# Designing a minibinder for a Helicobacter lipoprotein carrier

The target is the outer membrane lipoprotein carrier protein of Helicobacter fennelliae.

Target sequence: MYKILVFILSINLLYGFGENIKSIEADFTQQTKSQDSTLTYKGHFYAKSNSKAKWIYTAPTHKEIYINDTLTIVYEPLLEQATIGKSRNNIDFLHILQQAKQIDKQTYNTTFENTTYTLTTKDNLPYTLEFHDEFDNQITITFSHIQINQTMQDEIFTFVPPPHIDIIQ

Starting binder: ERRRTRRIIRRLAYLMRRLFQLEEDGGDIDEVAREIREVKREARNDEDAFRAVSYFLRNAGLNPLFQFFYFLLQLQ

Predicted structure:
């Protein structure tokens, strides 16, 4: 009887971090460190399965980034523009969580599209994500107020252009 | 003309750098954002300038981590 219980607990320990995360919503703080400067941003983040993500930057200024698979839309309301493109270097956060391999008690890493991501956890939730972007800037994203597996409407991830903005393709 | 296009791009690079500084300092960006919109408006009347400005803005907008400062250095 105890052997069956131990086996069930062992099976649960074999699951990778993030395997059961189908959606995530969190506040974030981002530090971007280059040779000459460190920039700090704050915002709110959504992701769900099928490679949908939305990053809302609220400080220092308002910016929204919509990601659907490889399609990226960057909306900059104060500049009255939206930029539409295809990017290989978008962060697929749920894929990173699902592929991350444990290297320490609270540390995981993975490689996705030629970038190595280092994830730390706190209370079995994502805490920090670190990587270098294609310009060799060090990116550190810290998550807080995390909610997982809440129902998210697809409209969250849909950009509806306001009237009278420049569309840059 | 190529000289006018370079002047427009140099001004846009300056304004984007100033925008980043104001964002970092938590300053008011409204005037810089207005000047950036005016530079975009100036470029629309010149096909070479428009293509250069559109290419510049597309790369800046698609790099949400604000790496276009390094891209600007390569244009200068």

Every structure and every change in binding described here comes from computation, not from measurement.

## Step 1: Phenylalanine in place of Ile36

What happens with phenylalanine in place of Ile36, in the binder's second helix?

Prediction: Affinity decreases sharply. Ile36 packs against the target's Leu79, whereas the variant has no reliable placement on the target. Both side chains are hydrophobic, so the ring's size or shape is the likely problem.

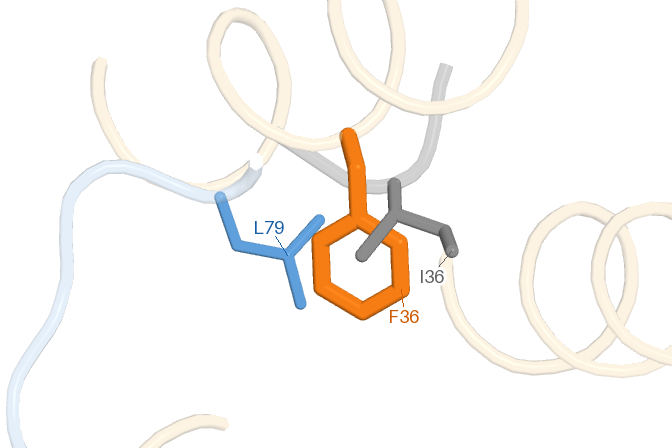
Phenylalanine in place of Ile36 near Leu79, with the old side chain gray, the new one orange and target residues blue. The close-ups each come from a single predicted structure, whose polar contacts are dashed; the text follows the consensus of the predictions, so the two can differ.

## Step 2: Leucine in place of Glu23, asparagine in place of Arg44

How does the binder fare with leucine in place of Glu23 in helix 1 and asparagine in place of Arg44 in helix 2?

Prediction: It binds far more weakly, and its position becomes uncertain. Glu23 rests on the target's Pro60 and Thr61 and hydrogen-bonds to the latter, while Arg44 forms a salt bridge with the target's Asp166. Leucine's side chain cannot hydrogen-bond and asparagine is uncharged, so either loss could matter.

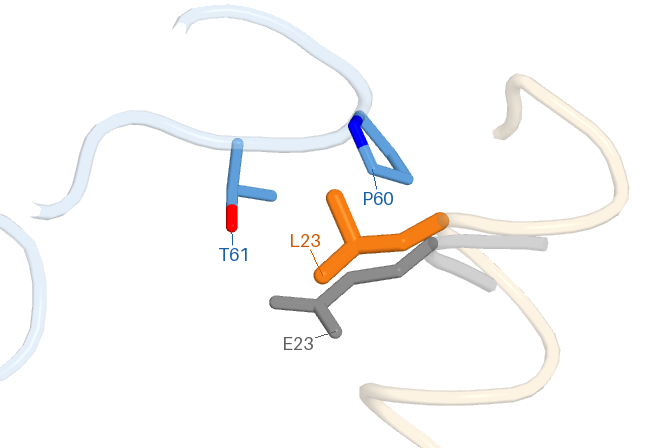
Leucine in place of Glu23, overlaid on the earlier pose beside target Pro60 and Thr61.

## Step 3: Leucine in place of Ile36, alanine in place of Arg37

What about leucine in place of Ile36 and alanine in place of its neighbor Arg37?

Prediction: The pair is very harmful, leaving no dependable model of the complex. Arg37 hydrogen-bonds to the backbone of target Leu78, lies against Leu79 and Glu80, and forms a salt bridge with Glu80. Alanine lacks the reach and charge for this, though the altered branching at position 36 may also contribute.

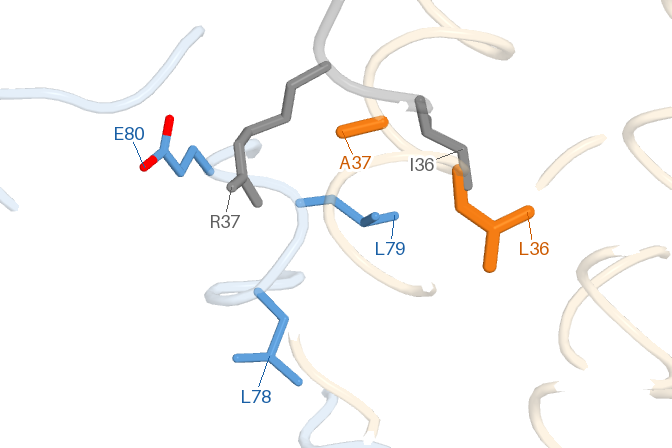
Leucine in place of Ile36 and alanine in place of Arg37, near target Leu78, Leu79 and Glu80.

## Step 4: Lysine in place of Arg37, valine in place of Arg58

What follows from lysine in place of Arg37 and valine in place of Arg58, in helix 3?

Prediction: The effect is strongly negative, with no clear binding pose. Lysine keeps the charge facing the target's Glu80 but offers fewer hydrogen-bond donors. Valine may be too short to reach the target's Thr83 and Gln169, as Arg58 does. Either could be responsible.

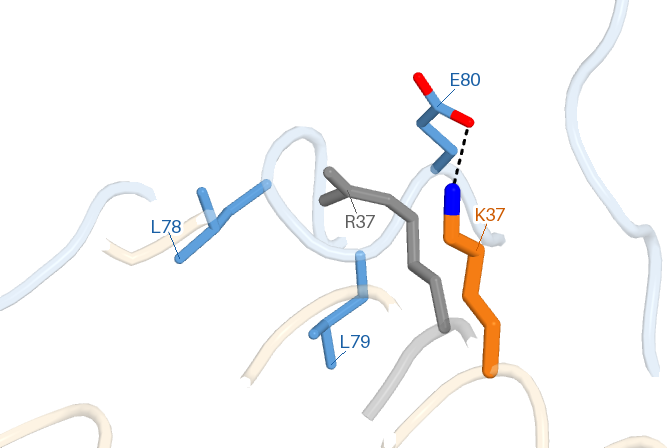
Lysine in place of Arg37 beside target Leu78, Leu79 and Glu80.

## Step 5: Isoleucine in place of Arg58, serine in place of Gln67

Suppose the binder has isoleucine in place of Arg58 and serine in place of Gln67, in helix 4?

Prediction: The complex is greatly destabilized and cannot be modelled with confidence. Gln67 has no steady target contact, so suspicion falls on losing Arg58 from the target's Thr83 and Gln169, although that substitution is not isolated.

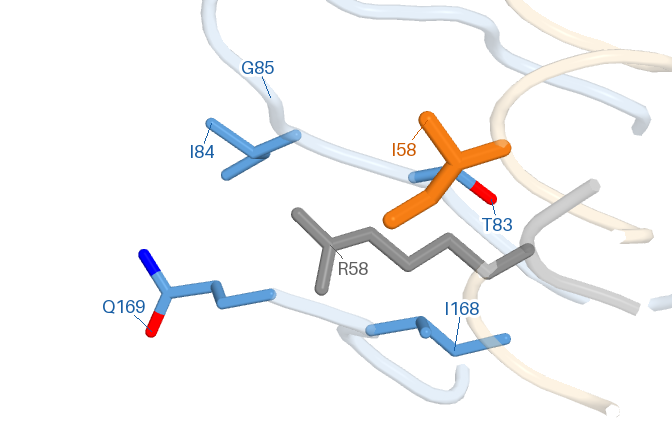
Isoleucine in place of Arg58 near target Thr83, Ile168 and Gln169.

## Step 6: Tyrosine in place of Lys40, leucine in place of Arg58

How does binding respond to tyrosine in place of Lys40, in helix 2, and leucine in place of Arg58?

Prediction: Affinity decreases steeply, and no credible pose remains. Lys40 hydrogen-bonds to the target's Leu79 backbone and Gln81 and forms a salt bridge with Asp166, a network that a neutral ring is unlikely to reproduce. Position 58 again loses length and charge, so the blame cannot be divided.

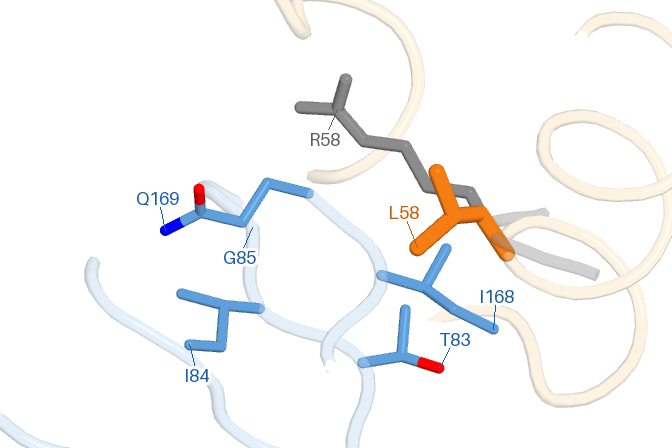
Leucine in place of Arg58, overlaid on the earlier pose near target Thr83, Ile168 and Gln169.

## Step 7: Proline in place of Leu65

What does proline in place of Leu65, in helix 4, do?

Prediction: It is helpful, and this variant becomes the working design. Leu65 only grazes the target's Thr32 and Asp133, and proline just brushes Leu39 and Tyr41, so contacts do not explain the gain. Proline often suits the start of a helix and may steady the backbone here.

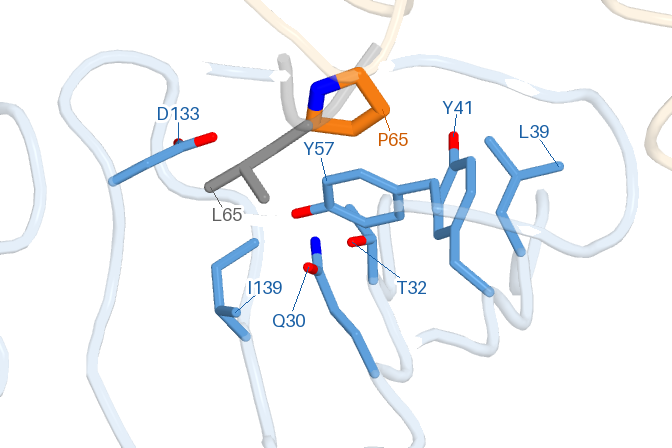
Proline in place of Leu65 among target Thr32, Leu39, Tyr41 and Asp133.

## Step 8: Tyrosine in place of Leu57, glutamate in place of Phe68

What comes of tyrosine in place of Leu57 in helix 3 and glutamate in place of Phe68 in helix 4?

Prediction: Binding is much weaker than for the working design, with no settled arrangement. Leu57 packs against the target's Ile168, where tyrosine may be too bulky. Phe68 makes no lasting target contact, but a charge there could disturb the binder's own fold.

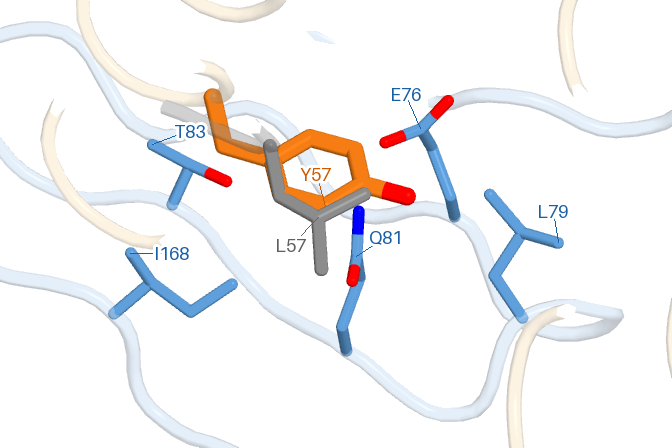
Tyrosine in place of Leu57 near target Gln81, Thr83 and Ile168.

## Step 9: Leucine in place of Ile36, lysine in place of Asn63

What if leucine in place of Ile36 accompanies lysine in place of Asn63, in a binder loop?

Prediction: The effect is heavily negative, and the pose is unresolved. Asn63 only skims the target's Glu134 and Phe135, while Ile36 sits against Leu79. Every variant lacking Ile36 has fared badly, suggesting that its shape matters, though leucine is not tested alone.

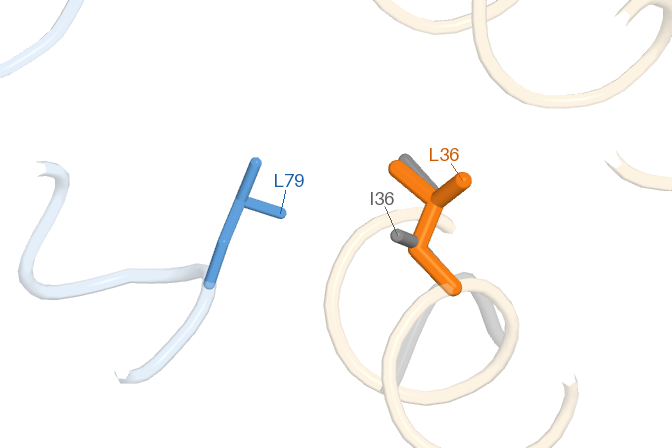
Leucine in place of Ile36 beside target Leu79.

## Step 10: Glutamine in place of Arg44 and of Leu62

How does the design respond to glutamine in place of both Arg44 and Leu62, in helix 3?

Prediction: The substitutions badly destabilize the complex, leaving the binder's location in doubt. Glutamine cannot keep Arg44's salt bridge to the target's Asp166. It also puts a polar group where Leu62 lies on the target's Thr83 and Gly85. Both are plausible causes.

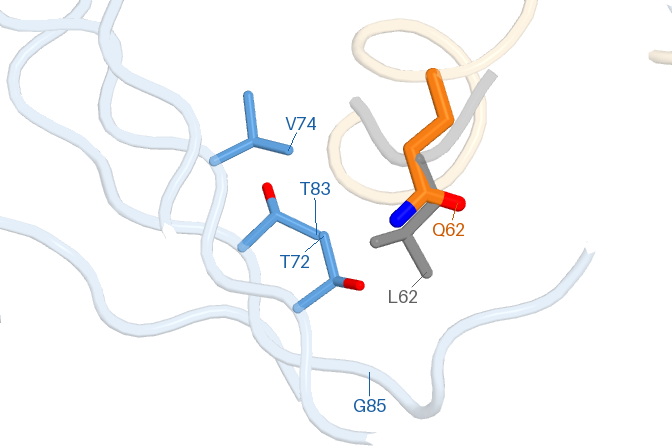
Glutamine in place of Leu62, overlaid on the earlier pose near target Thr83 and Gly85.

## Step 11: Glutamine in place of Ser54, glycine in place of Phe66

What results from glutamine in place of Ser54 in helix 3 and glycine in place of Phe66 in helix 4?

Prediction: Affinity increases, and both substitutions join the working design. Ser54 hardly reaches the target's Ile168, but the longer glutamine packs against it. Position 66 has no steady contact before or after. Elsewhere, binder Lys40 gains packing against target Asp166, and binder Phe20 loses it against target Leu39. Glutamine's reach may explain the gain, but glycine could contribute.

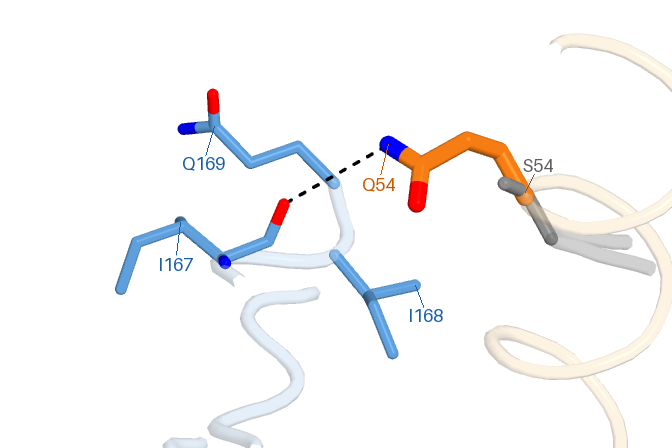
Glutamine in place of Ser54 beside target Ile167, Ile168 and Gln169.

## Step 12: Glutamine in place of Ile29, threonine in place of Lys40

What is the effect of glutamine in place of Ile29 and threonine in place of Lys40, both in helix 2?

Prediction: They are severely harmful, and no trustworthy pose emerges. Ile29 offers a nonpolar surface to the target's Thr61 and Leu78, which glutamine may suit less well. Threonine is uncharged and probably too short to link the target's Leu79, Gln81 and Asp166 as Lys40 does.

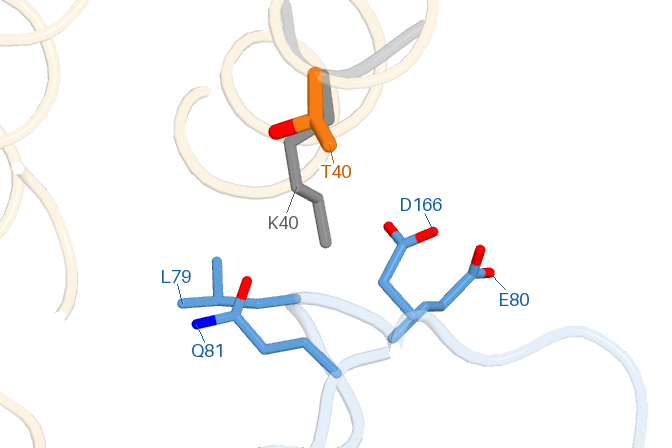
Threonine in place of Lys40, overlaid on the earlier pose near target Leu79, Gln81 and Asp166.

## Step 13: Tyrosine in place of Leu19, lysine in place of Glu24

How do tyrosine in place of Leu19 and lysine in place of Glu24, both in helix 1, affect binding?

Prediction: The variant binds more tightly and becomes the working design. Leu19 scarcely meets the target's Leu79, whereas the larger tyrosine packs against it. Lys24 lies on the target's Leu39, as glutamate did. The binder also shifts, and its Ile29 leaves target Leu78. Better coverage of Leu79 may help, but neither substitution can take sole credit.

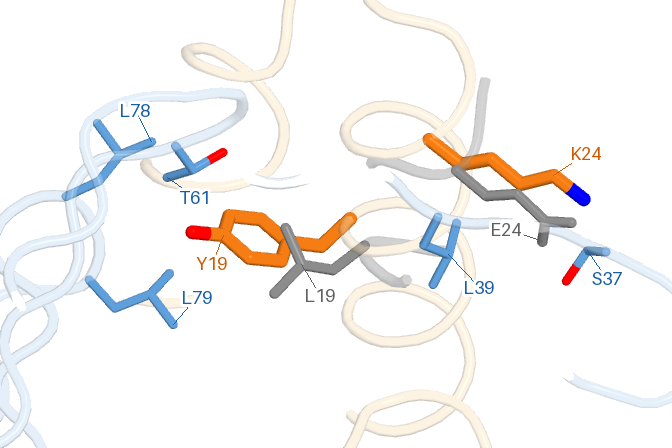
Tyrosine in place of Leu19 and lysine in place of Glu24, near target Leu39, Leu78 and Leu79.

## Step 14: Serine in place of Gln67, aspartate in place of Tyr70

What happens in helix 4 with serine in place of Gln67 and aspartate in place of Tyr70?

Prediction: The pair is harmless but no real gain, so the working design stands. Gln67 now packs against the target's Phe135, and serine does too. Asp70 brushes Phe135, where Tyr70 had no steady contact, and the pose shifts. This tolerance of serine points further toward Arg58 as the loss in step 5.

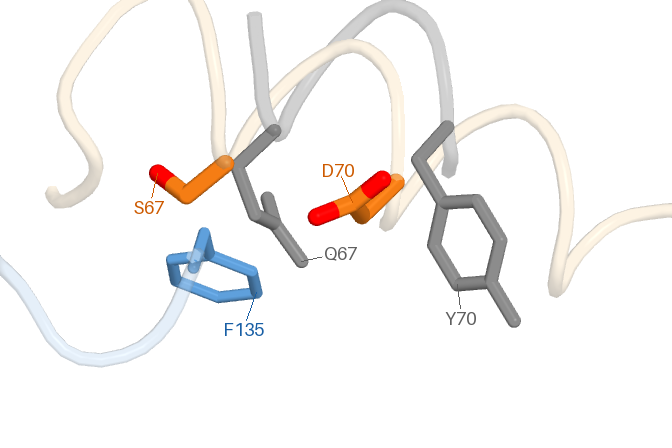
Serine in place of Gln67 and aspartate in place of Tyr70, near target Phe135.

## Step 15: Aspartate in place of Tyr70

What does aspartate in place of Tyr70 do alone?

Prediction: Affinity is essentially unchanged, and the substitution is not kept. Neither side chain holds a contact with the target, which probably explains the indifference.

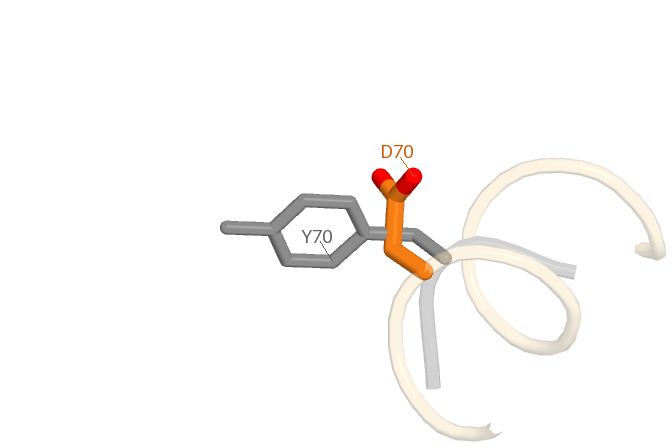
Aspartate in place of Tyr70, with the earlier binder overlaid on the new pose and no target residue close enough to draw.

## Step 16: Valine in place of Lys40, serine in place of Gln67

And valine in place of Lys40, together with serine in place of Gln67?

Prediction: Binding is far weaker, without a convincing pose. Serine was tolerated against the target's Phe135 in step 14, so valine is the likelier cause. Like tyrosine and threonine, it lacks the long, charged arm that joins the target's Leu79, Gln81 and Asp166.

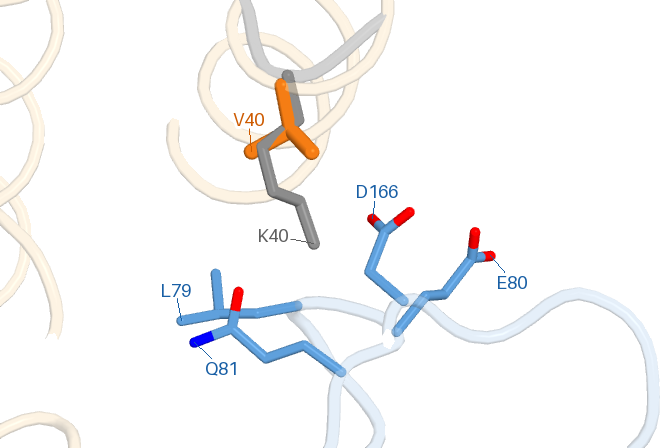
Valine in place of Lys40, overlaid on the earlier pose near target Leu79, Gln81 and Asp166.

## Step 17: Lysine in place of Arg44

What about lysine in place of Arg44?

Prediction: The effect is neutral, and the working design keeps arginine. Lysine preserves the salt bridge with the target's Asp166. Charge seems to be what counts, consistent with the poor showing of the pairs containing asparagine or glutamine here.

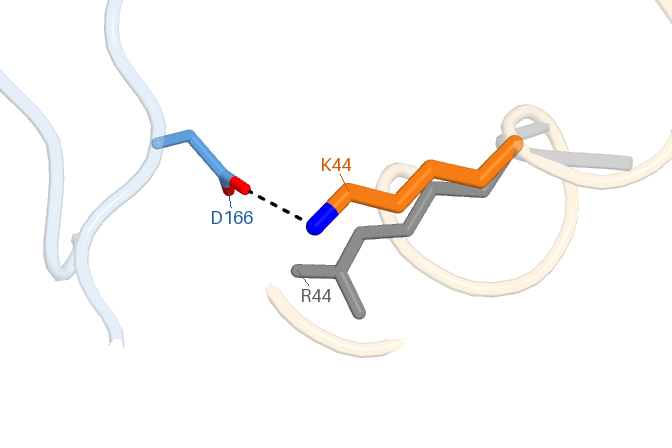
Lysine in place of Arg44 beside target Asp166.

## What the target wants from a binder

The best design comes from step 13 and carries Tyr19, Lys24, Gln54, Pro65 and Gly66. It has a confidently modelled interface and is predicted to bind far more tightly than the starting binder.

Final sequence: ERRRTRRIIRRLAYLMRRYFQLEKDGGDIDEVAREIREVKREARNDEDAFRAVQYFLRNAGLNPPGQFFYFLLQLQ

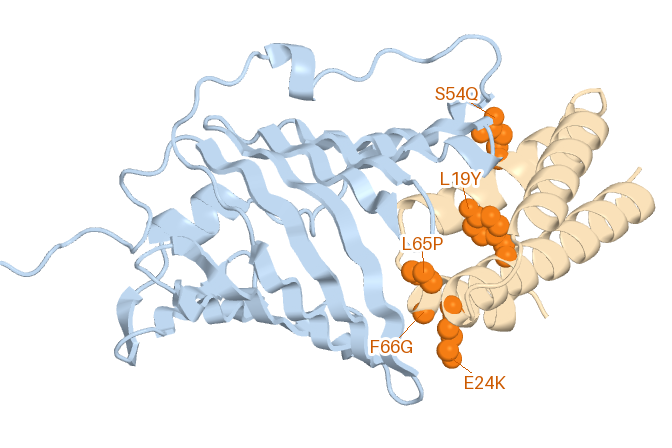
The final complex, with the target pale blue, the binder pale orange and side chains that differ from the start shown as orange spheres.

The predictions favor long, positive side chains along binder helix 2: Arg37 for the target's Glu80, Lys40 for Gln81 and Asp166, and arginine or lysine at 44 for Asp166. Beside them, binder Ala33, Ile36 and Tyr19 cover the target's helical Leu78 and Leu79 with nonpolar surface, while binder Glu23 hydrogen-bonds to the target's loop at Thr61.

From helix 3, they favor Gln54, Leu57 and Arg58 around the target's Ile168, with Gln54 also hydrogen-bonding to the Ile167 backbone, and Leu62 against target Thr83. In helix 4, proline is preferred to leucine at 65, while positions 67 and 70 tolerate the small polar residues tried.

The predictions argue against phenylalanine at 36. With less certainty, because the substitutions came in pairs, they also disfavor leucine there, neutral residues at 37, 40 or 44, and shorter hydrophobic side chains in place of Arg58.